Researcher: How does a small helical binder hold a surface where greasy side chains sit among acidic ones? It has to cover the first without stranding the charges of the second. The target is a YdhG-like domain-containing protein from Bacteroidota, possibly one domain of a longer chain.

Target sequence: MLLRKAGKIEKLTEYLHMQLARHKDFDSFLDDLNPSERTICLFLKQLIQLNFPELTVTWGYGVPYFKGRKRIFFLYPASMPYSGIQEGVNLGFTRGYQLSNDHGLIQMGQRKEVGYFCLTHLANISSEQLLEILHEAILLDGIQ

Starting minibinder, 64 residues: MTRYEIVRLLFRLARGLRRAKDPAPAIEKLDPAEKVLVRTYFEGGSGNLSRAVRAYRRYRRENA

A model of the two together, with the target as the first chain:
């Protein structure tokens, strides 16, 4: 017998999605994504690992965090619970408030610390701007 | 130098300074343009990166 309140069904569905989203490796994480999210996440993974092989990957909430001294940035696809976006991938910066944000690409919203760079189309992404932001985030992590 | 090249220079210099026991003497050993780049970035507020790049470019122009 289905519950009559949509809220209870939605909460159960979200709980099951959170349980299913507890990935521990990139292959399983990428396999669960739709094609556009997978393409963006694969691009980001390859770019980050090629340019910053010293970073380690840790898993939280089913998504990959790139860690230097601390967790620095993470990939959060639109299909993940509570993403706040309809398509694409949020490149999240755990301490987004520290970034220079000269180009205005990091959206803080109402958040005090975490900032998001939302990527929807690879054709519109400057690898140089992206690497600049990643370099700054890594630099600031290493100051301590 | 492009902005990206200058930012990568800053990253390289900052990594070297982090390995030093005392960063103040290590900063003093940098060439003058590099000192401007590093000091401007770490002494500024938000928007430090663009300020540091502009200061580096200005120093290089004025001392070419």
């Amino acid at each position: 017998m289905l519950l009559r309140k949509a809220g209870k069904i939605e909460k159960l569905t979200e709980y099951l999605h959170m349980q299913l989203a507890r990935h521990k490796d990139f292959d399983s994480f990428l396999d669960d994504l739709n094609p556009s999210e997978r393409t963006i996440c694969l691009f980001l993974k390859q770019l980050i690992q090629l340019n910053f092989p010293e970073l380690t990957v840790t898993w939280g909430y089913g998504v990959p965090y790139f860690k230097g001294r601390k967790r620095i940035f993470f990939l959060y696809p639109a299909s993940m619970p509570y993403s706040g976006i309809q398509e694409g991938v949020n490149l999240g910066f755990t301490r987004g408030y520290q970034l220079s944000n000269d180009h205005g690409l990091i959206q803080m919203g109402q958040r005090k610390e975490v900032g998001y760079f939302c990527l929807t189309h690879l054709a519109n992404i400057s690898s140089e701007q992206l690497l600049e932001i990643l370099h700054e985030a890594i630099l600031l992590d290493g100051i301590q | 130098m492009t902005r990206y090249e200058i930012v990568r220079l800053l990253f390289r210099l900052a990594r070297g300074l982090r390995r030093a026991k005392d960063p103040a003497p290590a900063i003093e050993k940098l060439d003058p343009a590099e000192k401007v780049l590093v000091r401007t970035y770490f002494e500024g507020g938000s928007g430090n990166l663009s300020r540091a790049v502009r200061a580096y470019r200005r120093y290089r122009r004025e001392n070419a």

Modeller: The structures and binding effects here are all computed, and none is an experimental finding. The binder's first helix lies along a target helix bearing E132, H135, I138 and L139, while its third and fourth helices reach the target's E136, S100 and D102.

Researcher: Would L to G at binder position 49 tighten or loosen the grip on the target?

Modeller: Loosen it greatly, the predictions say. L49, in the fourth helix, rests against the target's E132 and E136 and makes a backbone hydrogen bond to S100. With glycine, no reliable bound arrangement emerges. Losing the side chain probably costs both packing and helix stability.

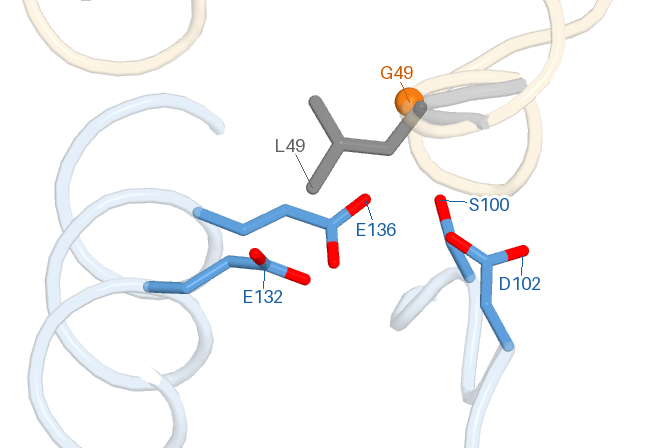
L to G at position 49, laid onto the earlier pose near target S100, D102, E132 and E136, with the old side chain gray, the new one orange and target residues blue. Throughout, dashed lines are the polar contacts of just the one model drawn; some don't hold up in repeat predictions, and the text doesn't count them.

Researcher: Does F to L at position 11 strengthen binding?

Modeller: No, predicted binding gets weaker. The binder's F11, in the first helix, covers the target's H135, I138 and L139. The leucine mutant has no dependable placement, which suggests this patch needs a broad ring.

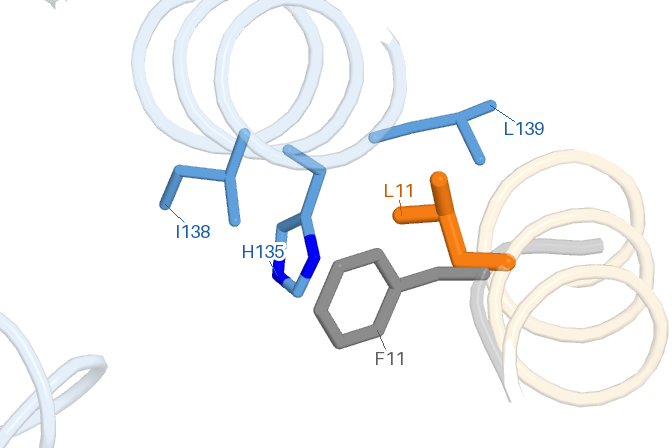
F to L at position 11, with target H135, I138 and L139.

Researcher: How does Y to M at position 41, with L to V at position 49, change binding?

Modeller: It erodes predicted binding badly. The binder's Y41, in the third helix, hydrogen-bonds to the target's E136 and lies against L139 and L140. Methionine has neither ring nor hydroxyl, and valine shortens position 49. The complex becomes uncertain, and this mutant cannot apportion the blame.

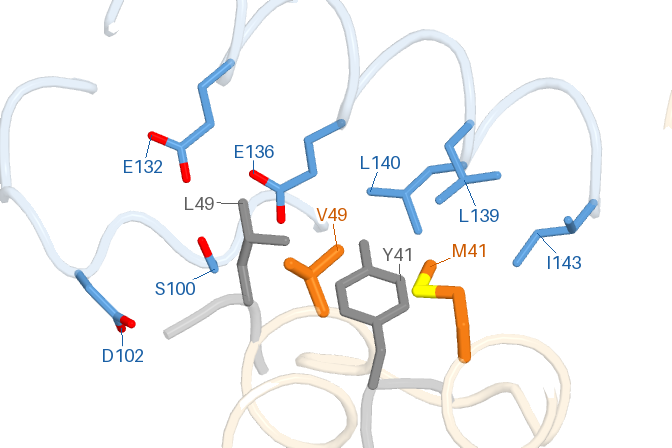
Y to M at position 41 and L to V at position 49, with target residues including S100, E136, L139 and L140.

Researcher: Would L to V at position 49 alone tighten or loosen the grip?

Modeller: Tighten it, by prediction, making this the best design so far. V49 keeps the backbone bond to the target's S100 and settles against that serine instead of E132 and E136. The binder's N48 gains a hydrogen bond to S100, though Y41 loses its bond to E136. A compact side chain may fit better here, and the previous loss now points to the methionine.

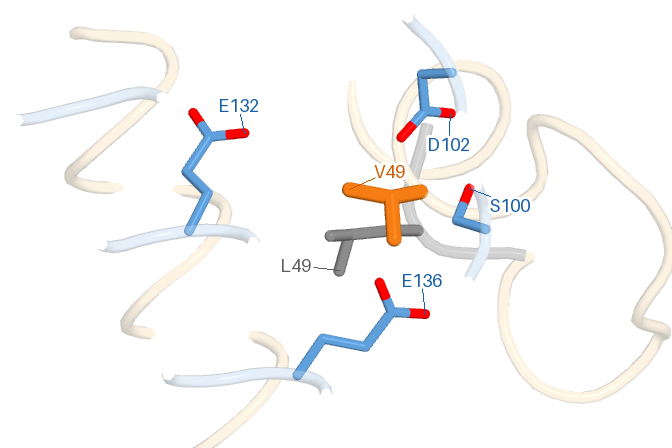
L to V at position 49, with target S100, D102, E132 and E136.

Researcher: Does N to A at position 48 strengthen binding?

Modeller: Yes, predicted binding is much stronger, and the mutation stays. N48 hydrogen-bonds to the target's S100, whereas alanine only grazes S100 and D102. The backbone of the binder's V49 switches from S100 to D102, and Y41 regains E136. Alanine may steady the fourth helix and let it reseat, outweighing the lost bonds.

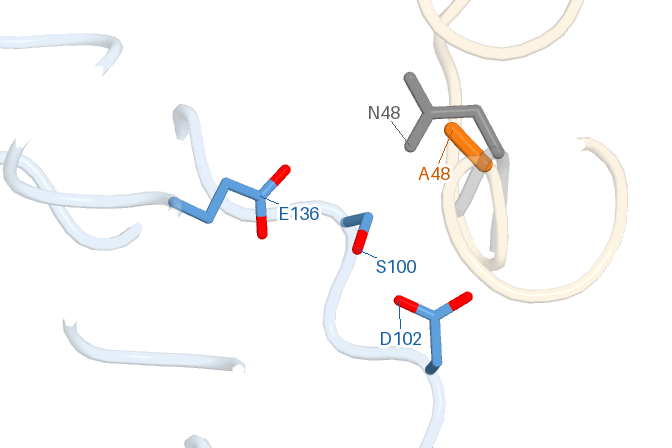
N to A at position 48, with target S100, D102 and E136.

Researcher: What does F to Y at position 11 do to binding?

Modeller: It sharply erodes computed binding. Both rings touch the target's H135, E136 and L139, so the contacts don't explain it. The added hydroxyl finds no partner in this design, which may be costly.

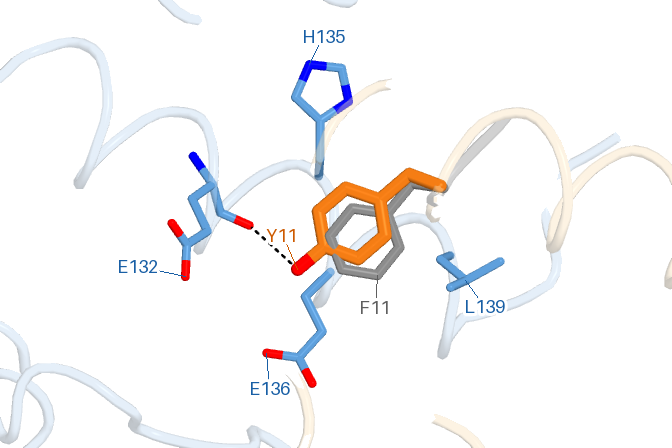
F to Y at position 11, with target E132, H135, E136 and L139.

Researcher: Would V to K at position 49 tighten or loosen the grip?

Modeller: Loosen it, in the model. Valine leans on the target's D102, while lysine adds salt bridges to D102, E132 and E136. But the binder's Y4 loses the target's L131, and Y41 loses L139. The new charge pairs apparently don't repay that packing.

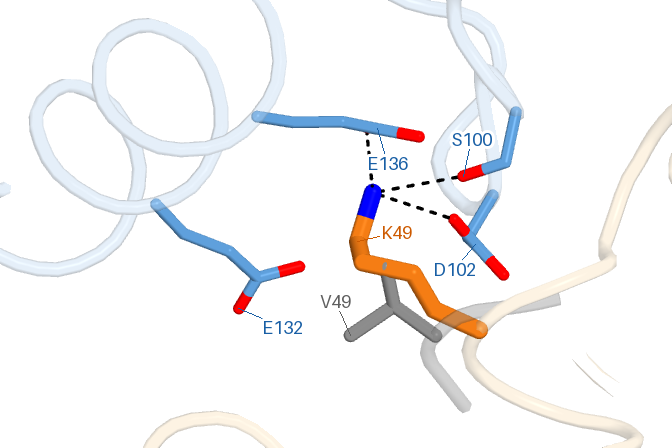
V to K at position 49, with target S100, D102, E132 and E136.

Researcher: Does R to L at position 12, with R to F at position 15, strengthen binding?

Modeller: Yes, it strengthens predicted binding, and both join the best design so far. Position 12 has no lasting target contact either way. R15 pairs with the target's E54 and touches L139, and phenylalanine keeps neither contact. The binder shifts, its R3 gaining a salt bridge to E136 and its Y4 reaching E132. The benefit may come from that reseating, and neither mutation can claim it alone.

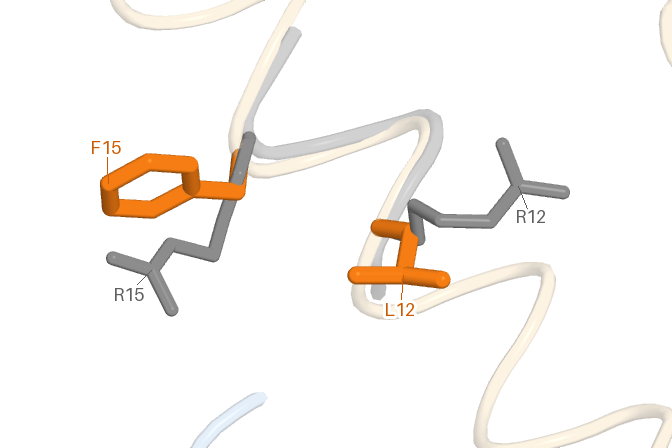
R to L at position 12 and R to F at position 15, with the old binder laid onto the new pose and no target residue close enough to draw.

Researcher: How does R to E at position 18 change binding?

Modeller: It erodes predicted binding severely. R18, in the binder's first helix, hydrogen-bonds to the backbone of the target's G142. Glutamate touches G142 and I143 but cannot donate that bond, and its charge probably suits this helix end poorly. The binder shifts, breaking the bridge from R3 to E136.

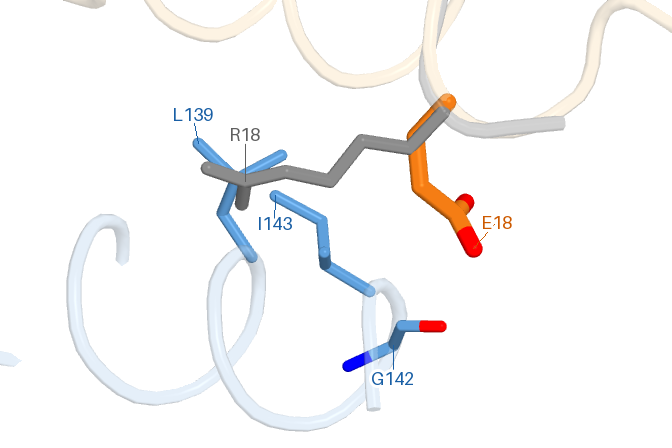
R to E at position 18, with the old binder laid onto the new pose, beside target L139, G142 and I143.

Researcher: Would L to M at position 10 tighten or loosen the grip?

Modeller: Loosen it a great deal, as modelled. The binder's L10 sits on the target's L139, and methionine doesn't hold that contact here. The binder moves, taking R3 and Y4 off E132. Branched leucine may brace the first helix better than a flexible chain does.

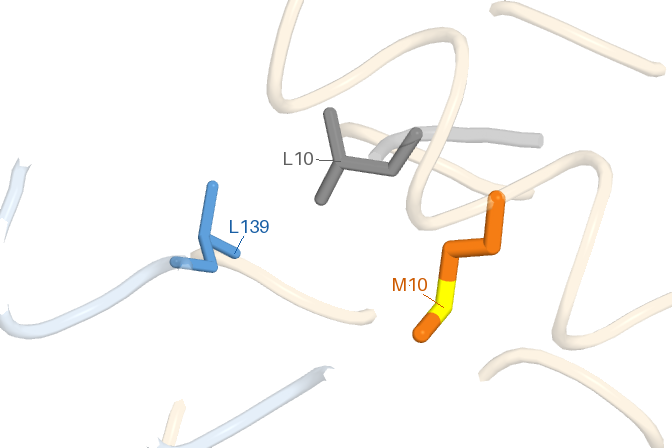
L to M at position 10, with target L139.

Researcher: Does F to Y at position 11, with A to L at position 52, strengthen binding?

Modeller: No, predicted binding gets far weaker. The binder's F11 now lies against the target's F52, H135, I138 and L139, while its A52, in the fourth helix, makes no regular target contact. The mutant has no trustworthy docking, so contacts cannot tell which mutation is responsible.

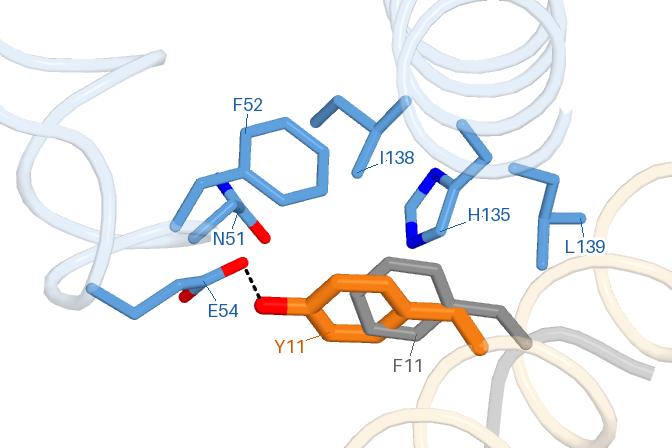
F to Y at position 11, with target residues including F52, E54, H135 and L139.

Researcher: What do Y to W at position 4 and R to P at position 8 do together?

Modeller: They erode computed binding heavily. The binder's Y4 spans the target's E128, L131, E132 and H135. Tryptophan hydrogen-bonds to E128 and touches Q129, abandoning the rest as the binder shifts. R8 only brushes H135 and proline loses even that, probably disturbing the first helix too. Either could be responsible.

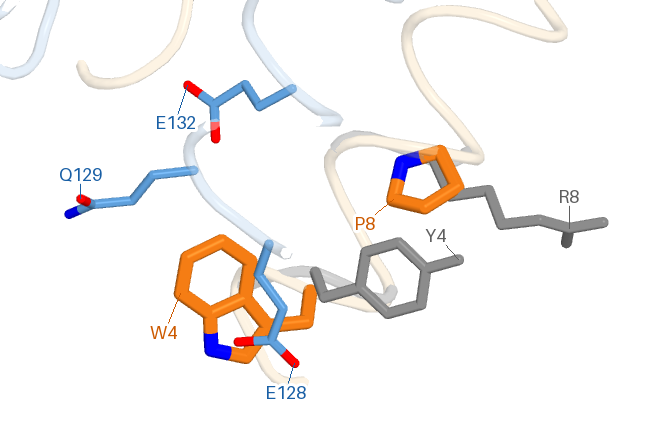
Y to W at position 4 and R to P at position 8, with the old binder laid onto the new pose, beside target E128, Q129 and E132.

Researcher: Would Y to F at position 41, with S to R at position 46, tighten or loosen the grip?

Modeller: Loosen it markedly, by prediction. Y41 now hydrogen-bonds to the backbone of the target's L139. Phenylalanine keeps the packing on L139 and I143 but not the bond, and the binder's V49 comes away from L139 and L140. Loop position 46 hardly meets the target with either residue, so the hydroxyl is the likelier cause, though unproven.

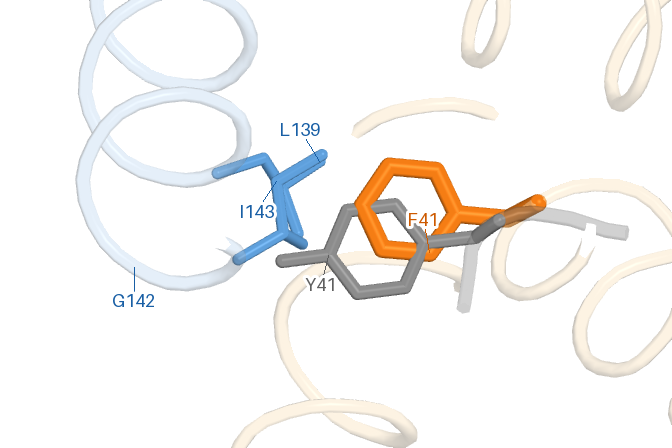
Y to F at position 41, with target L139, G142 and I143.

Researcher: Does G to A at position 44 strengthen binding?

Modeller: No, predicted binding gets much weaker. G44, in a binder loop, just skims the target's I143, and alanine makes no stable contact. V49 loses L139, and R3 trades E136 for D102. The loop may need a backbone shape that glycine adopts more easily.

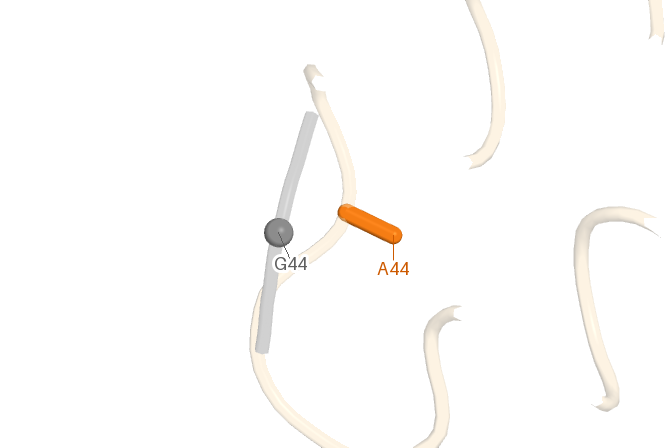
G to A at position 44, with the old binder laid onto the new pose and no target residue close enough to draw.

Researcher: How does Y to G at position 4 change binding?

Modeller: It erodes modelled binding drastically. The ring's spread over the target's E128, L131, E132 and H135 shrinks to a faint touch on E132. Glycine leaves that surface bare and may also fray the helix.

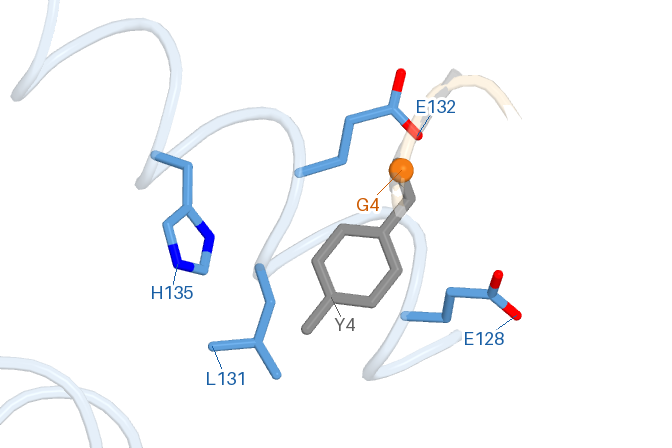
Y to G at position 4, with target E128, L131, E132 and H135.

Researcher: Would Y to F at position 41 alone tighten or loosen the grip?

Modeller: Loosen it greatly, in the predictions. The ring still meets the target's L139 and I143, but the bond to the L139 backbone disappears, and the binder's V49 again leaves L139 and L140. Removing the hydroxyl is enough, presumably because it fixes how this side of the binder sits.

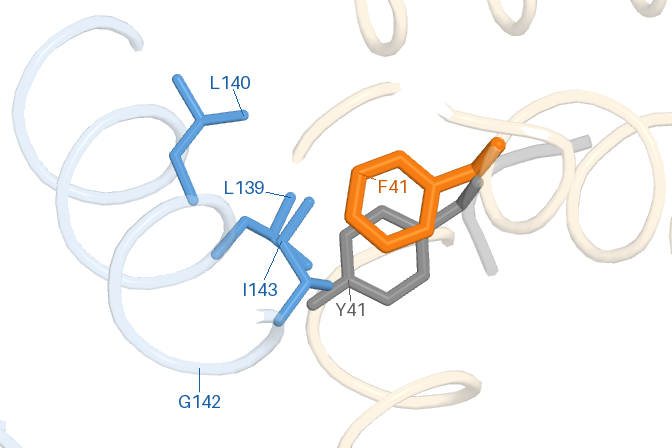
Y to F at position 41, with target L139, L140, G142 and I143.

Researcher: Does F to Y at position 11, alone on the best design so far, strengthen binding?

Modeller: Yes, it strengthens predicted binding and is carried forward. Tyrosine keeps the packing on the target's F52, H135, I138 and L139 and adds a hydrogen bond to E54. When this mutation hurt earlier, the binder sat differently and its R15 occupied E54, so the hydroxyl plausibly pays only with a partner available. This also implicates the leucine at position 52 in the double mutant's loss.

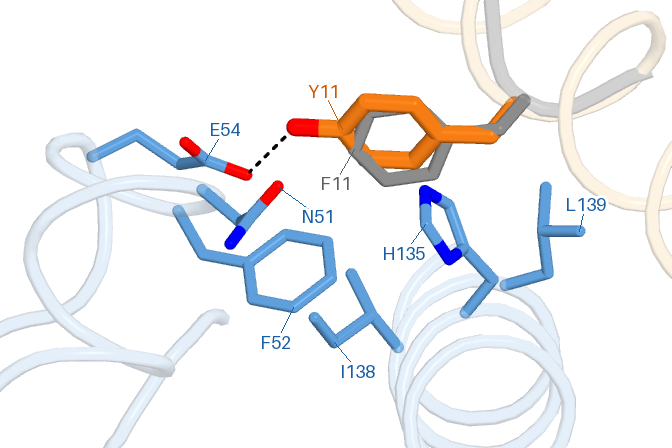
F to Y at position 11, with target residues including F52, E54, H135 and L139.

Researcher: What does L to M at position 10, with Y to L at position 41, do to binding?

Modeller: It erodes predicted binding steeply. This time methionine stays on the target's L139, as L10 does. Leucine at position 41 keeps I143 but loses both the packing on L139 and the bond to its backbone. Both positions have proved sensitive, so either may contribute.

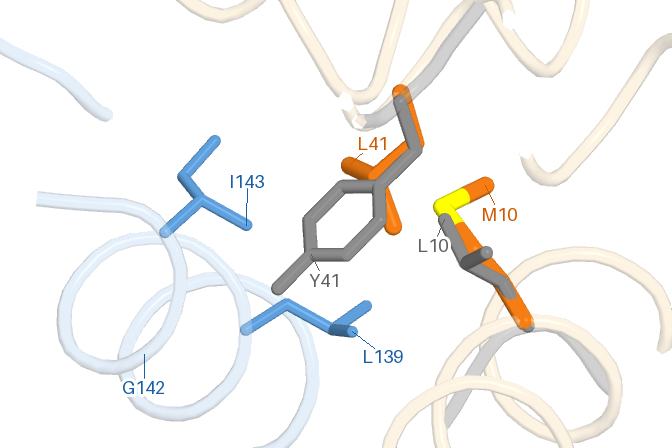
L to M at position 10 and Y to L at position 41, with target L139, G142 and I143.

Researcher: Which design comes out best overall?

Modeller: The one with F to Y at position 11, R to L at 12, R to F at 15, N to A at 48 and L to V at 49. It is predicted to bind far better than the start, with a confidently modelled interface.

Final sequence: MTRYEIVRLLYLLAFGLRRAKDPAPAIEKLDPAEKVLVRTYFEGGSGAVSRAVRAYRRYRRENA

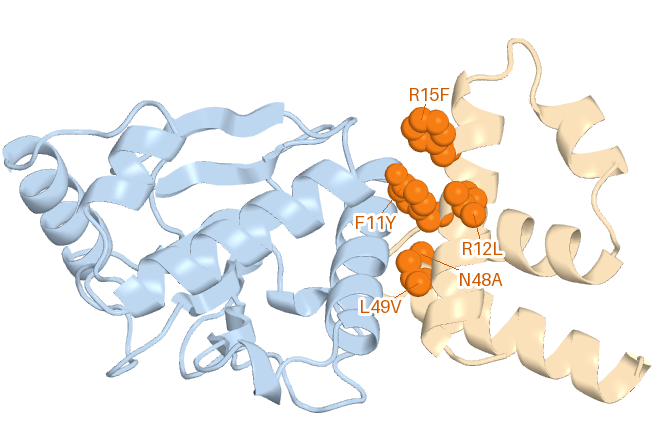
The whole final complex, with the target pale blue, the binder pale orange and side chains that differ from the start as orange spheres.

Researcher: So what does this target want from a binder?

Modeller: The predictions favor nonpolar cover around the target's L139, edged with well-placed hydrogen bonds. That means leucine at binder position 10, compact valine at 49 and an aromatic ring at 11, with tyrosine preferred when it can reach E54. Tyrosine at 41 and arginine at 18 bond to the target backbone at L139 and G142. At the acidic end, Y4 covers E128, L131 and E132, while R3 pairs with D102, E132 and E136. Glycine at 44 and alanine at 48 seem to help the binder seat, as does the pairing of L12 and F15.

They disfavor stripping the side chain at 4 or 49, removing the hydroxyl at 41, reversing the charge at 18, methionine at 10 and probably bulk at 52. Nor do they reward extra salt bridges that come at the expense of packing.